The starting design is an antibody Fv modelled against the Fur-regulated basic protein FbpA of Lysinibacillus alkalisoli. Its heavy-chain loops sit across a short target loop and the neighbouring helices.

Target sequence: MAMRQRILTLLDQYAYDETTVSDTLDRLDNSSESLLIKRYQYLRNLVDQQHVSKKPVQMAATPSGQLKFLL

Starting design: VH: DVQLVESGGGLVQPGGSRKLSCAASGFNIGYVATHWVRQAPEMGLEWVAYISAVLGKKYYGDTVKGRFTISRDNPKNTLFLQMTSLRSEDTAMYYCARIGNIRPLPKQPMEYWGQGTSVTVSS VL: NIMLTQSPSSLAVSAGERVTMSCKSTQSLLYEEVNINLLAWYQQKPGQSPKLLIYWASNRASGVPDRFTGSGSGTDFTLTINSVQPEDLAVYYCHQNLNGHTFGGGTKLEIK

Predicted structure:
Amino acid sequence: MAMRQRILTLLDQYAYDETTVSDTLDRLDNSSESLLIKRYQYLRNLVDQQHVSKKPVQMAATPSGQLKFLL
Amino acid sequence: DVQLVESGGGLVQPGGSRKLSCAASGFNIGYVATHWVRQAPEMGLEWVAYISAVLGKKYYGDTVKGRFTISRDNPKNTLFLQMTSLRSEDTAMYYCARIGNIRPLPKQPMEYWGQGTSVTVSS
Amino acid sequence: NIMLTQSPSSLAVSAGERVTMSCKSTQSLLYEEVNINLLAWYQQKPGQSPKLLIYWASNRASGVPDRFTGSGSGTDFTLTINSVQPEDLAVYYCHQNLNGHTFGGGTKLEIK
Repeated sequence: MAMRQRILTLLDQYAYDETTVSDTLDRLDNSSESLLIKRYQYLRNLVDQQHVSKKPVQMAATPSGQLKFLL
Repeated sequence: DVQLVESGGGLVQPGGSRKLSCAASGFNIGYVATHWVRQAPEMGLEWVAYISAVLGKKYYGDTVKGRFTISRDNPKNTLFLQMTSLRSEDTAMYYCARIGNIRPLPKQPMEYWGQGTSVTVSS
Repeated sequence: NIMLTQSPSSLAVSAGERVTMSCKSTQSLLYEEVNINLLAWYQQKPGQSPKLLIYWASNRASGVPDRFTGSGSGTDFTLTINSVQPEDLAVYYCHQNLNGHTFGGGTKLEIK
């Protein structure tokens, strides 16, 4: 799933504050895929800090330093 | 300060059309979900429609589906409700509302409300 | 569709009394992804727009006095007003947004 679409889905699903929304939208046009993955994890972590039962999306660095999702 | 101001109500004949506006200030209407809710005279509240934050997905109540269209003009910071095929049971005060954002959790309540605009469908 | 039934439809009490009103849902309102009940309470004073009082069953909205308490889970929810004040004259609506959006029929509170 393209990281841009996953980020947009989060912004629709969870009510982030206006600064977070605007900063994230600005980054969608100007960031590499690896930076978008870090932004996605940041948005997920804001939700997970609410101490709810839903697990954060897990990621691992590859030997080359790229992030990928753990299934 | 978050403000919502509805306009465009009035008297309309059955089968007619009317477009309501909701002018927003103090926030960007394209970043947060917004709703229409109505209240018939001496009756309770009925949810009408909403448009989602950034994707702009549109959802409708069963009683208005196919007749009403929610939309927005993000540069003008304005929400709309286009009503067509109006019936007497559409007579109501129409409110626009914005969700809260206290915490980044889903399914927020409607925290901010306008004053409403009245639509009367009568011969 | 999820239906909400509020009771009583109306009641009258003296200022300072404790008031309890009920909202019952035809389905559980528990949103399991984040473990919250998607039930809100709105107050509508005569001639005014609705005002959010309680969200997610038990959280007071900003500026809502401590005398308003929401409780319950699943299908059964309660709004309690400890020591009712004259300004609490209003109709109180519950609302769900788990599946679609539904308001209850309202409970009218009058102050003797």

Binder residues carry H: or L: for the heavy or light chain, each numbered sequentially, while target residues have no prefix. In CDR-H1, H:Tyr31 lies against Glu18, Val21, Ser22 and Leu25. CDR-H2 gathers around Asp12, hydrogen bonding to it through H:Ser52 and the backbones of H:Val54 and H:Leu55. In CDR-H3, H:Pro104 nestles among Tyr16, Leu46, Val47 and Gln50.

Every structure and binding effect described here is computed, not measured. Each round mutates the parent, the best design so far, and only a predicted improvement replaces it.

## Round 1

What happens when H:K107R is paired with L:Y31E? Predicted affinity is lower. Both original residues only graze Gln13, and neither replacement keeps a steady contact. Such faint contacts do little to explain the loss.

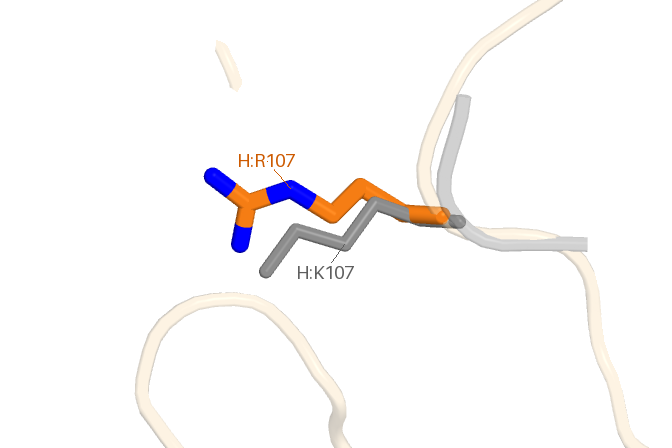
H:K107R is shown with the old side chain gray and the new orange; target residues, blue in close-ups, are too distant to appear. Here and below, any dashes link polar atoms that lie close in one sampled model; a bond that most other predictions lack is treated as absent in the text.

## Round 2

How do two aspartates, H:N101D and L:V34D, fare? They are predicted to weaken binding greatly. In the parent, H:Asn101 skims the stretch from Ala15 to Glu18, and L:Val34 brushes Val52. The variant cannot be placed reliably. Repulsion from Asp17 and Glu18 is a plausible cause, though neither mutation is tested alone.

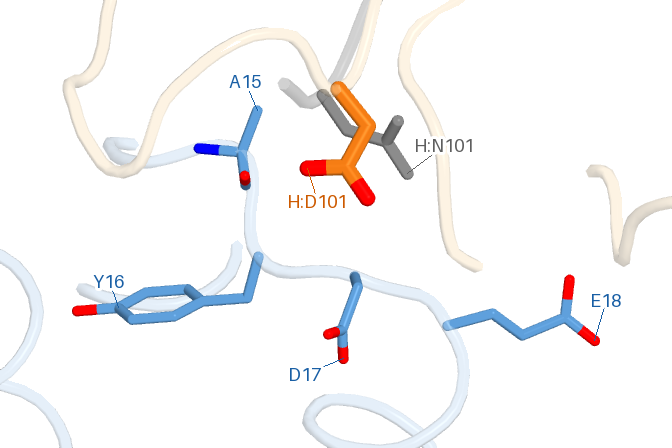
H:N101D is overlaid on the parent's pose beside Ala15, Tyr16, Asp17 and Glu18.

## Round 3

What comes of H:V54L with H:P104T? The pair is predicted to impair binding. The leucine reaches beyond Leu11 to Leu8, Val21 and Leu25, while the threonine keeps Tyr16 and Val47 but loses Leu46 and Gln50. A polar group in this largely hydrophobic patch may cost more than the leucine adds.

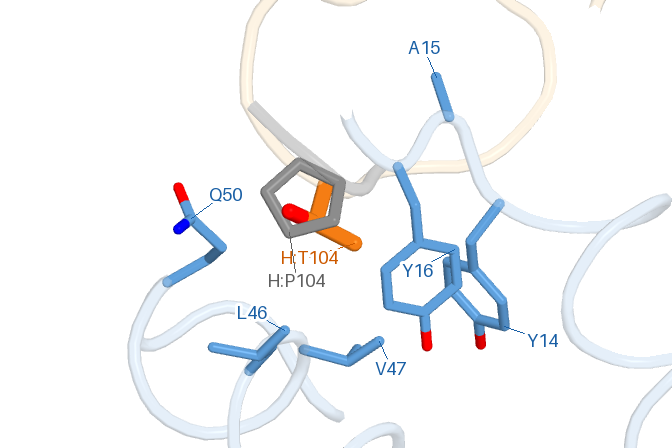
H:P104T appears with Tyr14, Tyr16, Leu46, Val47 and Gln50.

## Round 4

What does removing a side chain with H:R103G do? Predicted affinity hardly moves. The arginine rests against Gln50, whereas glycine only brushes Ala15, so that Gln50 contact seems dispensable.

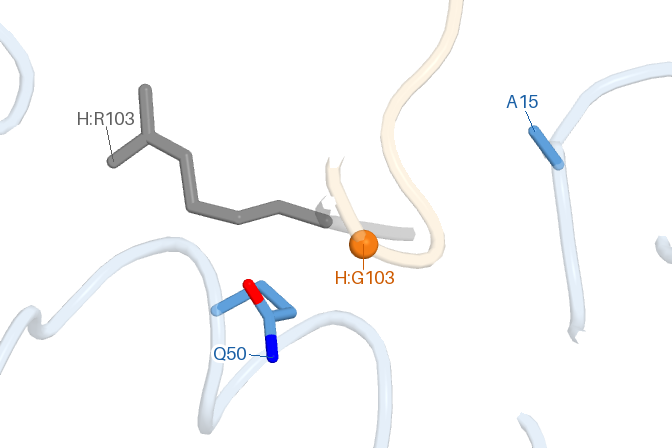
H:R103G is shown near Ala15 and Gln50, with the parent overlaid on the variant's pose.

## Round 5

Does trimming one carbon with H:I99V matter? Predicted binding is essentially unchanged. The isoleucine scarcely reaches Ala15 and valine makes no lasting contact, so there is apparently little to lose.

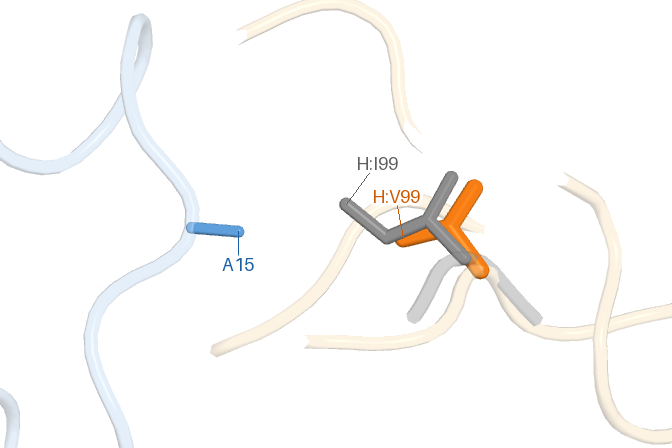
H:I99V is drawn beside Ala15.

## Round 6

What follows from adding a hydroxyl with H:A53S? It is predicted to strengthen binding, and it joins the parent. Alanine only grazes Leu11 and Asp12. Serine hydrogen bonds to the Leu11 backbone and, through both side chain and backbone, to Asp12, while H:Val54 also settles against Asp12. A small polar group seems to extend the network around this aspartate without crowding it.

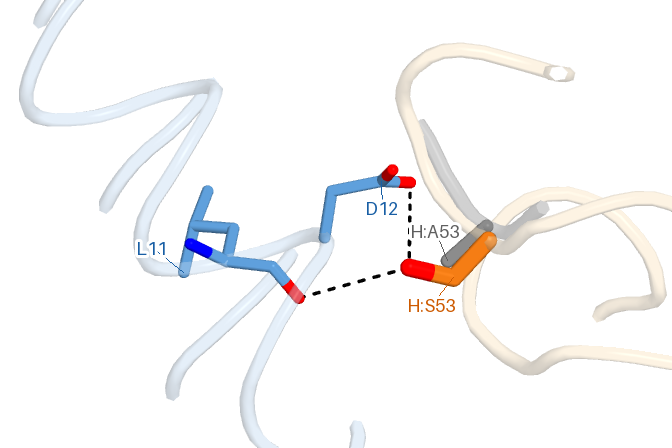
H:A53S is shown with Leu11 and Asp12.

## Round 7

What if H:P104I and H:P106K replace two prolines? Predicted affinity is higher, and both are carried forward. The isoleucine retains Tyr16 and Leu46 and trades Val47 and Gln50 for Tyr14. The lysine keeps Tyr14 and adds Gln13. Elsewhere, L:Glu33 now touches and hydrogen bonds to His51. Better hydrophobic fit or a freer backbone could be responsible, but the mutations' shares cannot be separated.

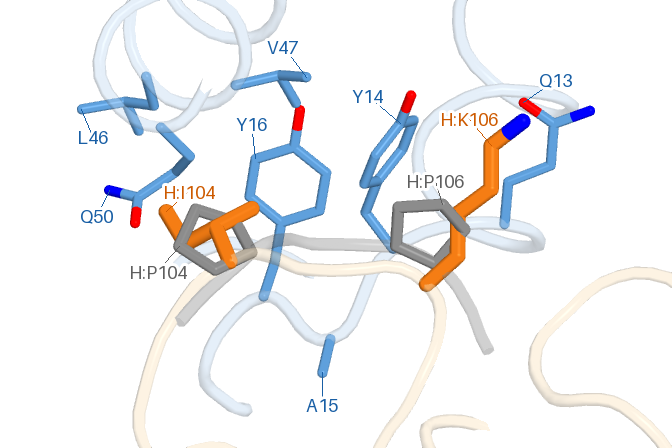
H:P104I and H:P106K appear among Gln13, Tyr14, Tyr16, Leu46, Val47 and Gln50.

## Round 8

How does the loop respond to the polar H:L105Q? Predicted affinity stays about level. Leucine's contact with Gln50 and its backbone hydrogen bond to Ala15 give way to glancing contacts. H:Ile104 also leaves Tyr14, and L:Glu33 leaves His51, while H:Val54 gains Leu8. The lost contacts may be minor, or offset by that gain.

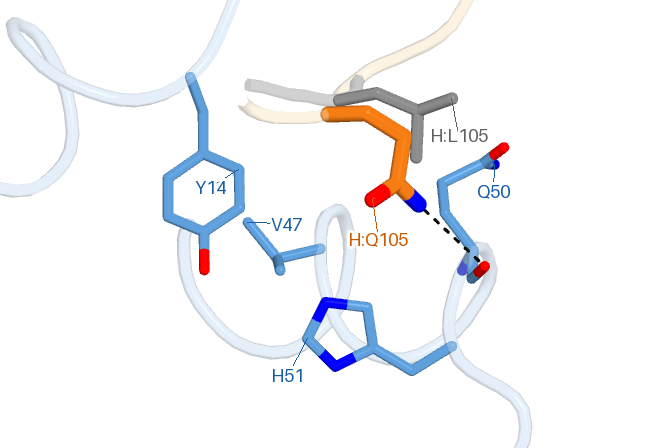
H:L105Q is drawn with Tyr14, Val47, Gln50 and His51.

## Round 9

What do L:E32V and L:V34Y do in CDR-L1? They leave predicted binding much as it was. Neither residue at L:32 engages the target steadily, and L:34 goes from resting on His51 to skimming Tyr14. L:Glu33 again releases His51, suggesting that this edge of the interface contributes little.

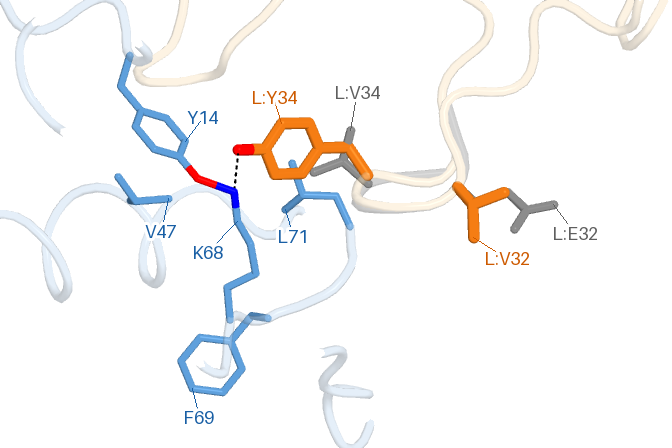
L:V34Y and L:E32V appear with Tyr14, Val47, Lys68, Phe69 and Leu71, the parent overlaid on the variant's pose.

## Round 10

How do the larger side chains of H:L55F and H:N101Q fare? Together they are predicted to weaken binding. Phenylalanine keeps leucine's hold on Asp12 and adds Leu8 and Thr9. Glutamine stays against Ala15 and adds a hydrogen bond to the Tyr16 backbone. These gains leave the decline unexplained: more contact need not mean a better design.

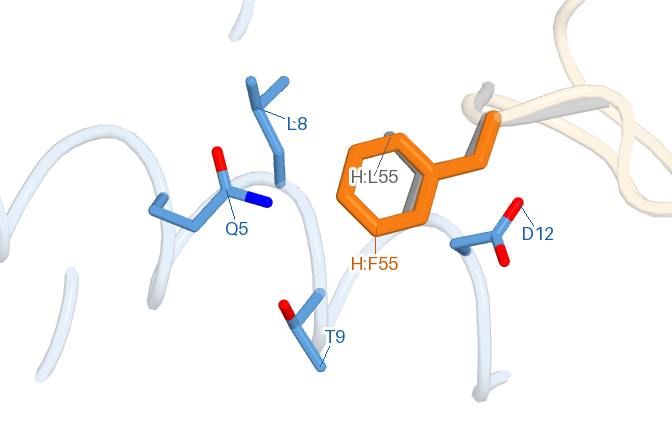
H:L55F is shown beside Gln5, Leu8, Thr9 and Asp12.

## Round 11

What results from H:L105R with L:V34T? Predicted affinity is far lower. The arginine gives up leucine's Ala15 hydrogen bond and Gln50 contact to lie against His51, close to the positively charged Lys54. Both L:33 and L:34 lose His51, and H:Asn101 loses Ala15, although H:Ser53 and H:Lys106 gain hydrogen bonds. Since rounds 8 and 9 tolerate similar losses, charge repulsion is a reasonable but unproven explanation.

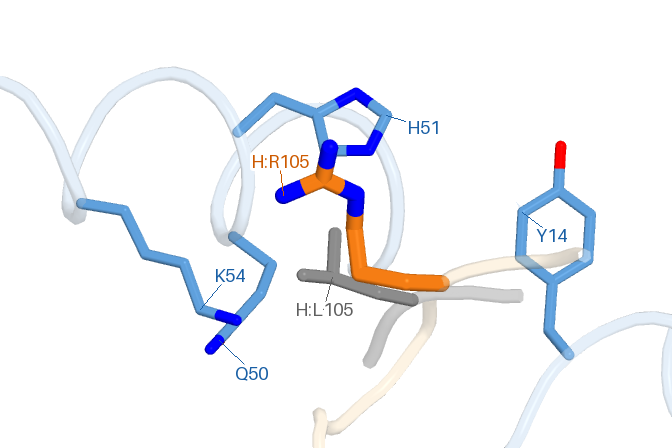
H:L105R appears with Tyr14, Gln50, His51 and Lys54.

## Round 12

Does exchanging one positive residue for another, H:R103K, make a difference? Predicted affinity is about the same. The arginine hydrogen bonds to Gln50 in this parent, while lysine only brushes Gln50 and Ala15. As with glycine, the design seems not to depend on this arginine.

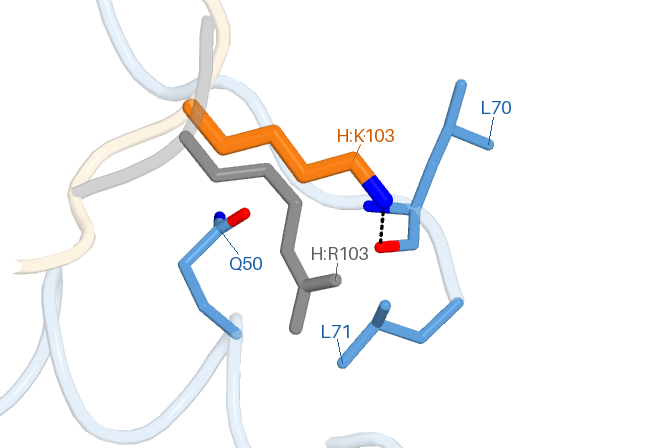
H:R103K is drawn with Gln50, Leu70 and Leu71, the parent overlaid on the variant's pose.

## Round 13

What about H:V54G together with H:R103Y? The combination is predicted to impair binding severely. In the parent, valine covers Leu11 and Asp12 and arginine bonds to Gln50, but the variant has no trustworthy pose to compare. Glycine may remove hydrophobic cover and loosen CDR-H2, though the bulky tyrosine could also be responsible.

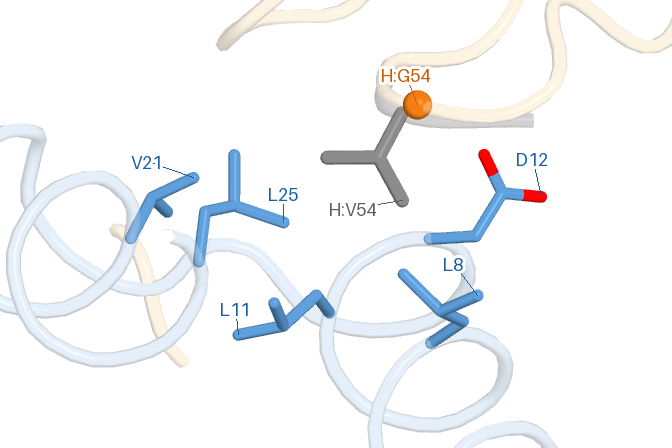
H:V54G is overlaid on the parent's pose near Leu8, Leu11, Asp12, Val21 and Leu25.

## Round 14

Where do H:N101R and L:H101F lead? They are predicted to improve binding, and both enter the parent. Where asparagine rests only on Ala15, arginine also lies along Asp17 and Glu18, hydrogen bonds to the Tyr16 backbone and forms a salt bridge with Glu18. L:101 has no steady target contact before or after.

Positive charge probably suits this acidic stretch, which would fit the poorer predictions with aspartate and glutamine here. Each comes with a second mutation, however, and the phenylalanine could help indirectly.

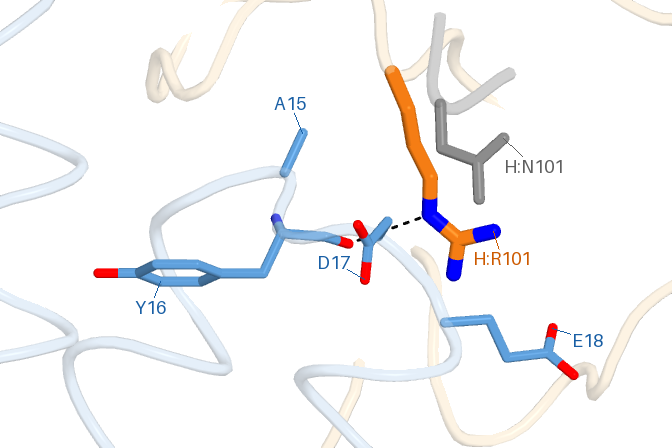
H:N101R is shown with Ala15, Tyr16, Asp17 and Glu18.

## Round 15

What happens when H:F27L and H:Y31L replace two aromatic rings? Predicted affinity is lower. H:27 grazes Glu18 either way. Leucine at H:31 keeps Glu18, Val21 and Ser22 but misses Leu25, and H:Arg101 slips off Ala15. Reduced packing with nothing in return may be the cost, or H:Phe27 may support the loop's shape.

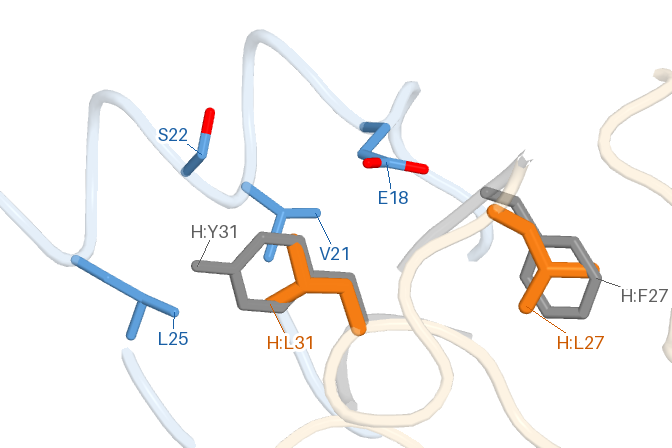
H:Y31L and H:F27L appear beside Glu18, Val21, Ser22 and Leu25.

## Round 16

How does H:Y31K compare with the parent? Predicted binding holds roughly steady, so tyrosine stays. Lysine keeps Val21 and Ser22 and loses Glu18 and Leu25, but it hydrogen bonds to Ser22, while H:Asn28 gains a hydrogen bond to Glu18. These polar contacts may compensate for the lost packing.

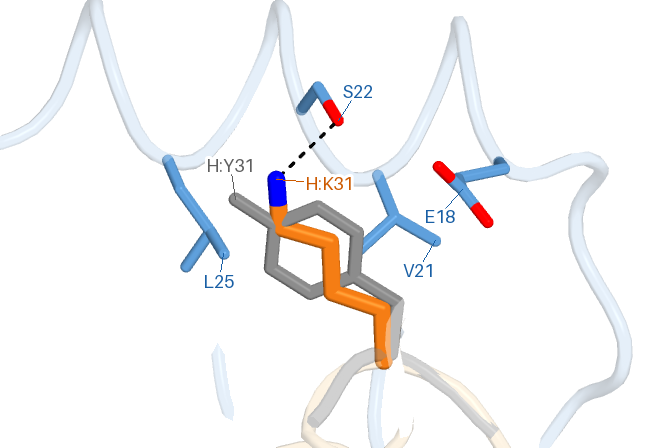
H:Y31K is drawn with Glu18, Val21, Ser22 and Leu25.

## The resulting design

The best design carries H:A53S, H:N101R, H:P104I, H:P106K and L:H101F. Its predicted affinity is far higher than that of the start, and its interface is modelled with confidence.

Final sequence: VH: DVQLVESGGGLVQPGGSRKLSCAASGFNIGYVATHWVRQAPEMGLEWVAYISSVLGKKYYGDTVKGRFTISRDNPKNTLFLQMTSLRSEDTAMYYCARIGRIRILKKQPMEYWGQGTSVTVSS VL: NIMLTQSPSSLAVSAGERVTMSCKSTQSLLYEEVNINLLAWYQQKPGQSPKLLIYWASNRASGVPDRFTGSGSGTDFTLTINSVQPEDLAVYYCHQNLNGFTFGGGTKLEIK

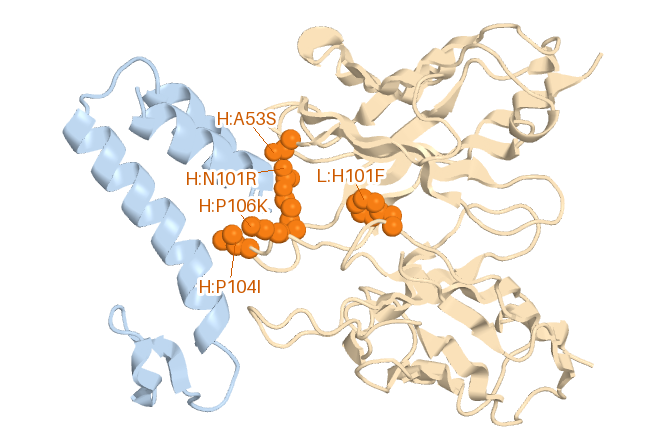
The whole complex shows the target in pale blue and the binder in pale orange, with side chains that differ from the start as orange spheres.

The predictions favor a binder that surrounds Asp12 with hydrogen bonds, using serines at H:52 and H:53 and the backbones of H:54 and H:55, whose aliphatic side chains cover Leu8 and Leu11. In CDR-H3, they favor arginine at H:101 facing Asp17 and Glu18, a hydrophobic residue at H:104 among Tyr14, Tyr16, Leu46 and Val47, and lysine at H:106 along Gln13 and Tyr14, although all of these come from paired mutations. At H:31, either tyrosine's broad packing or lysine's hydrogen bonding serves.

There is some freedom at H:99 and H:103 and in CDR-L1. The changes to avoid, again judging from pairs, are negative charge at H:101, positive charge at H:105 near Lys54, glycine at H:54 and a small polar residue at H:104.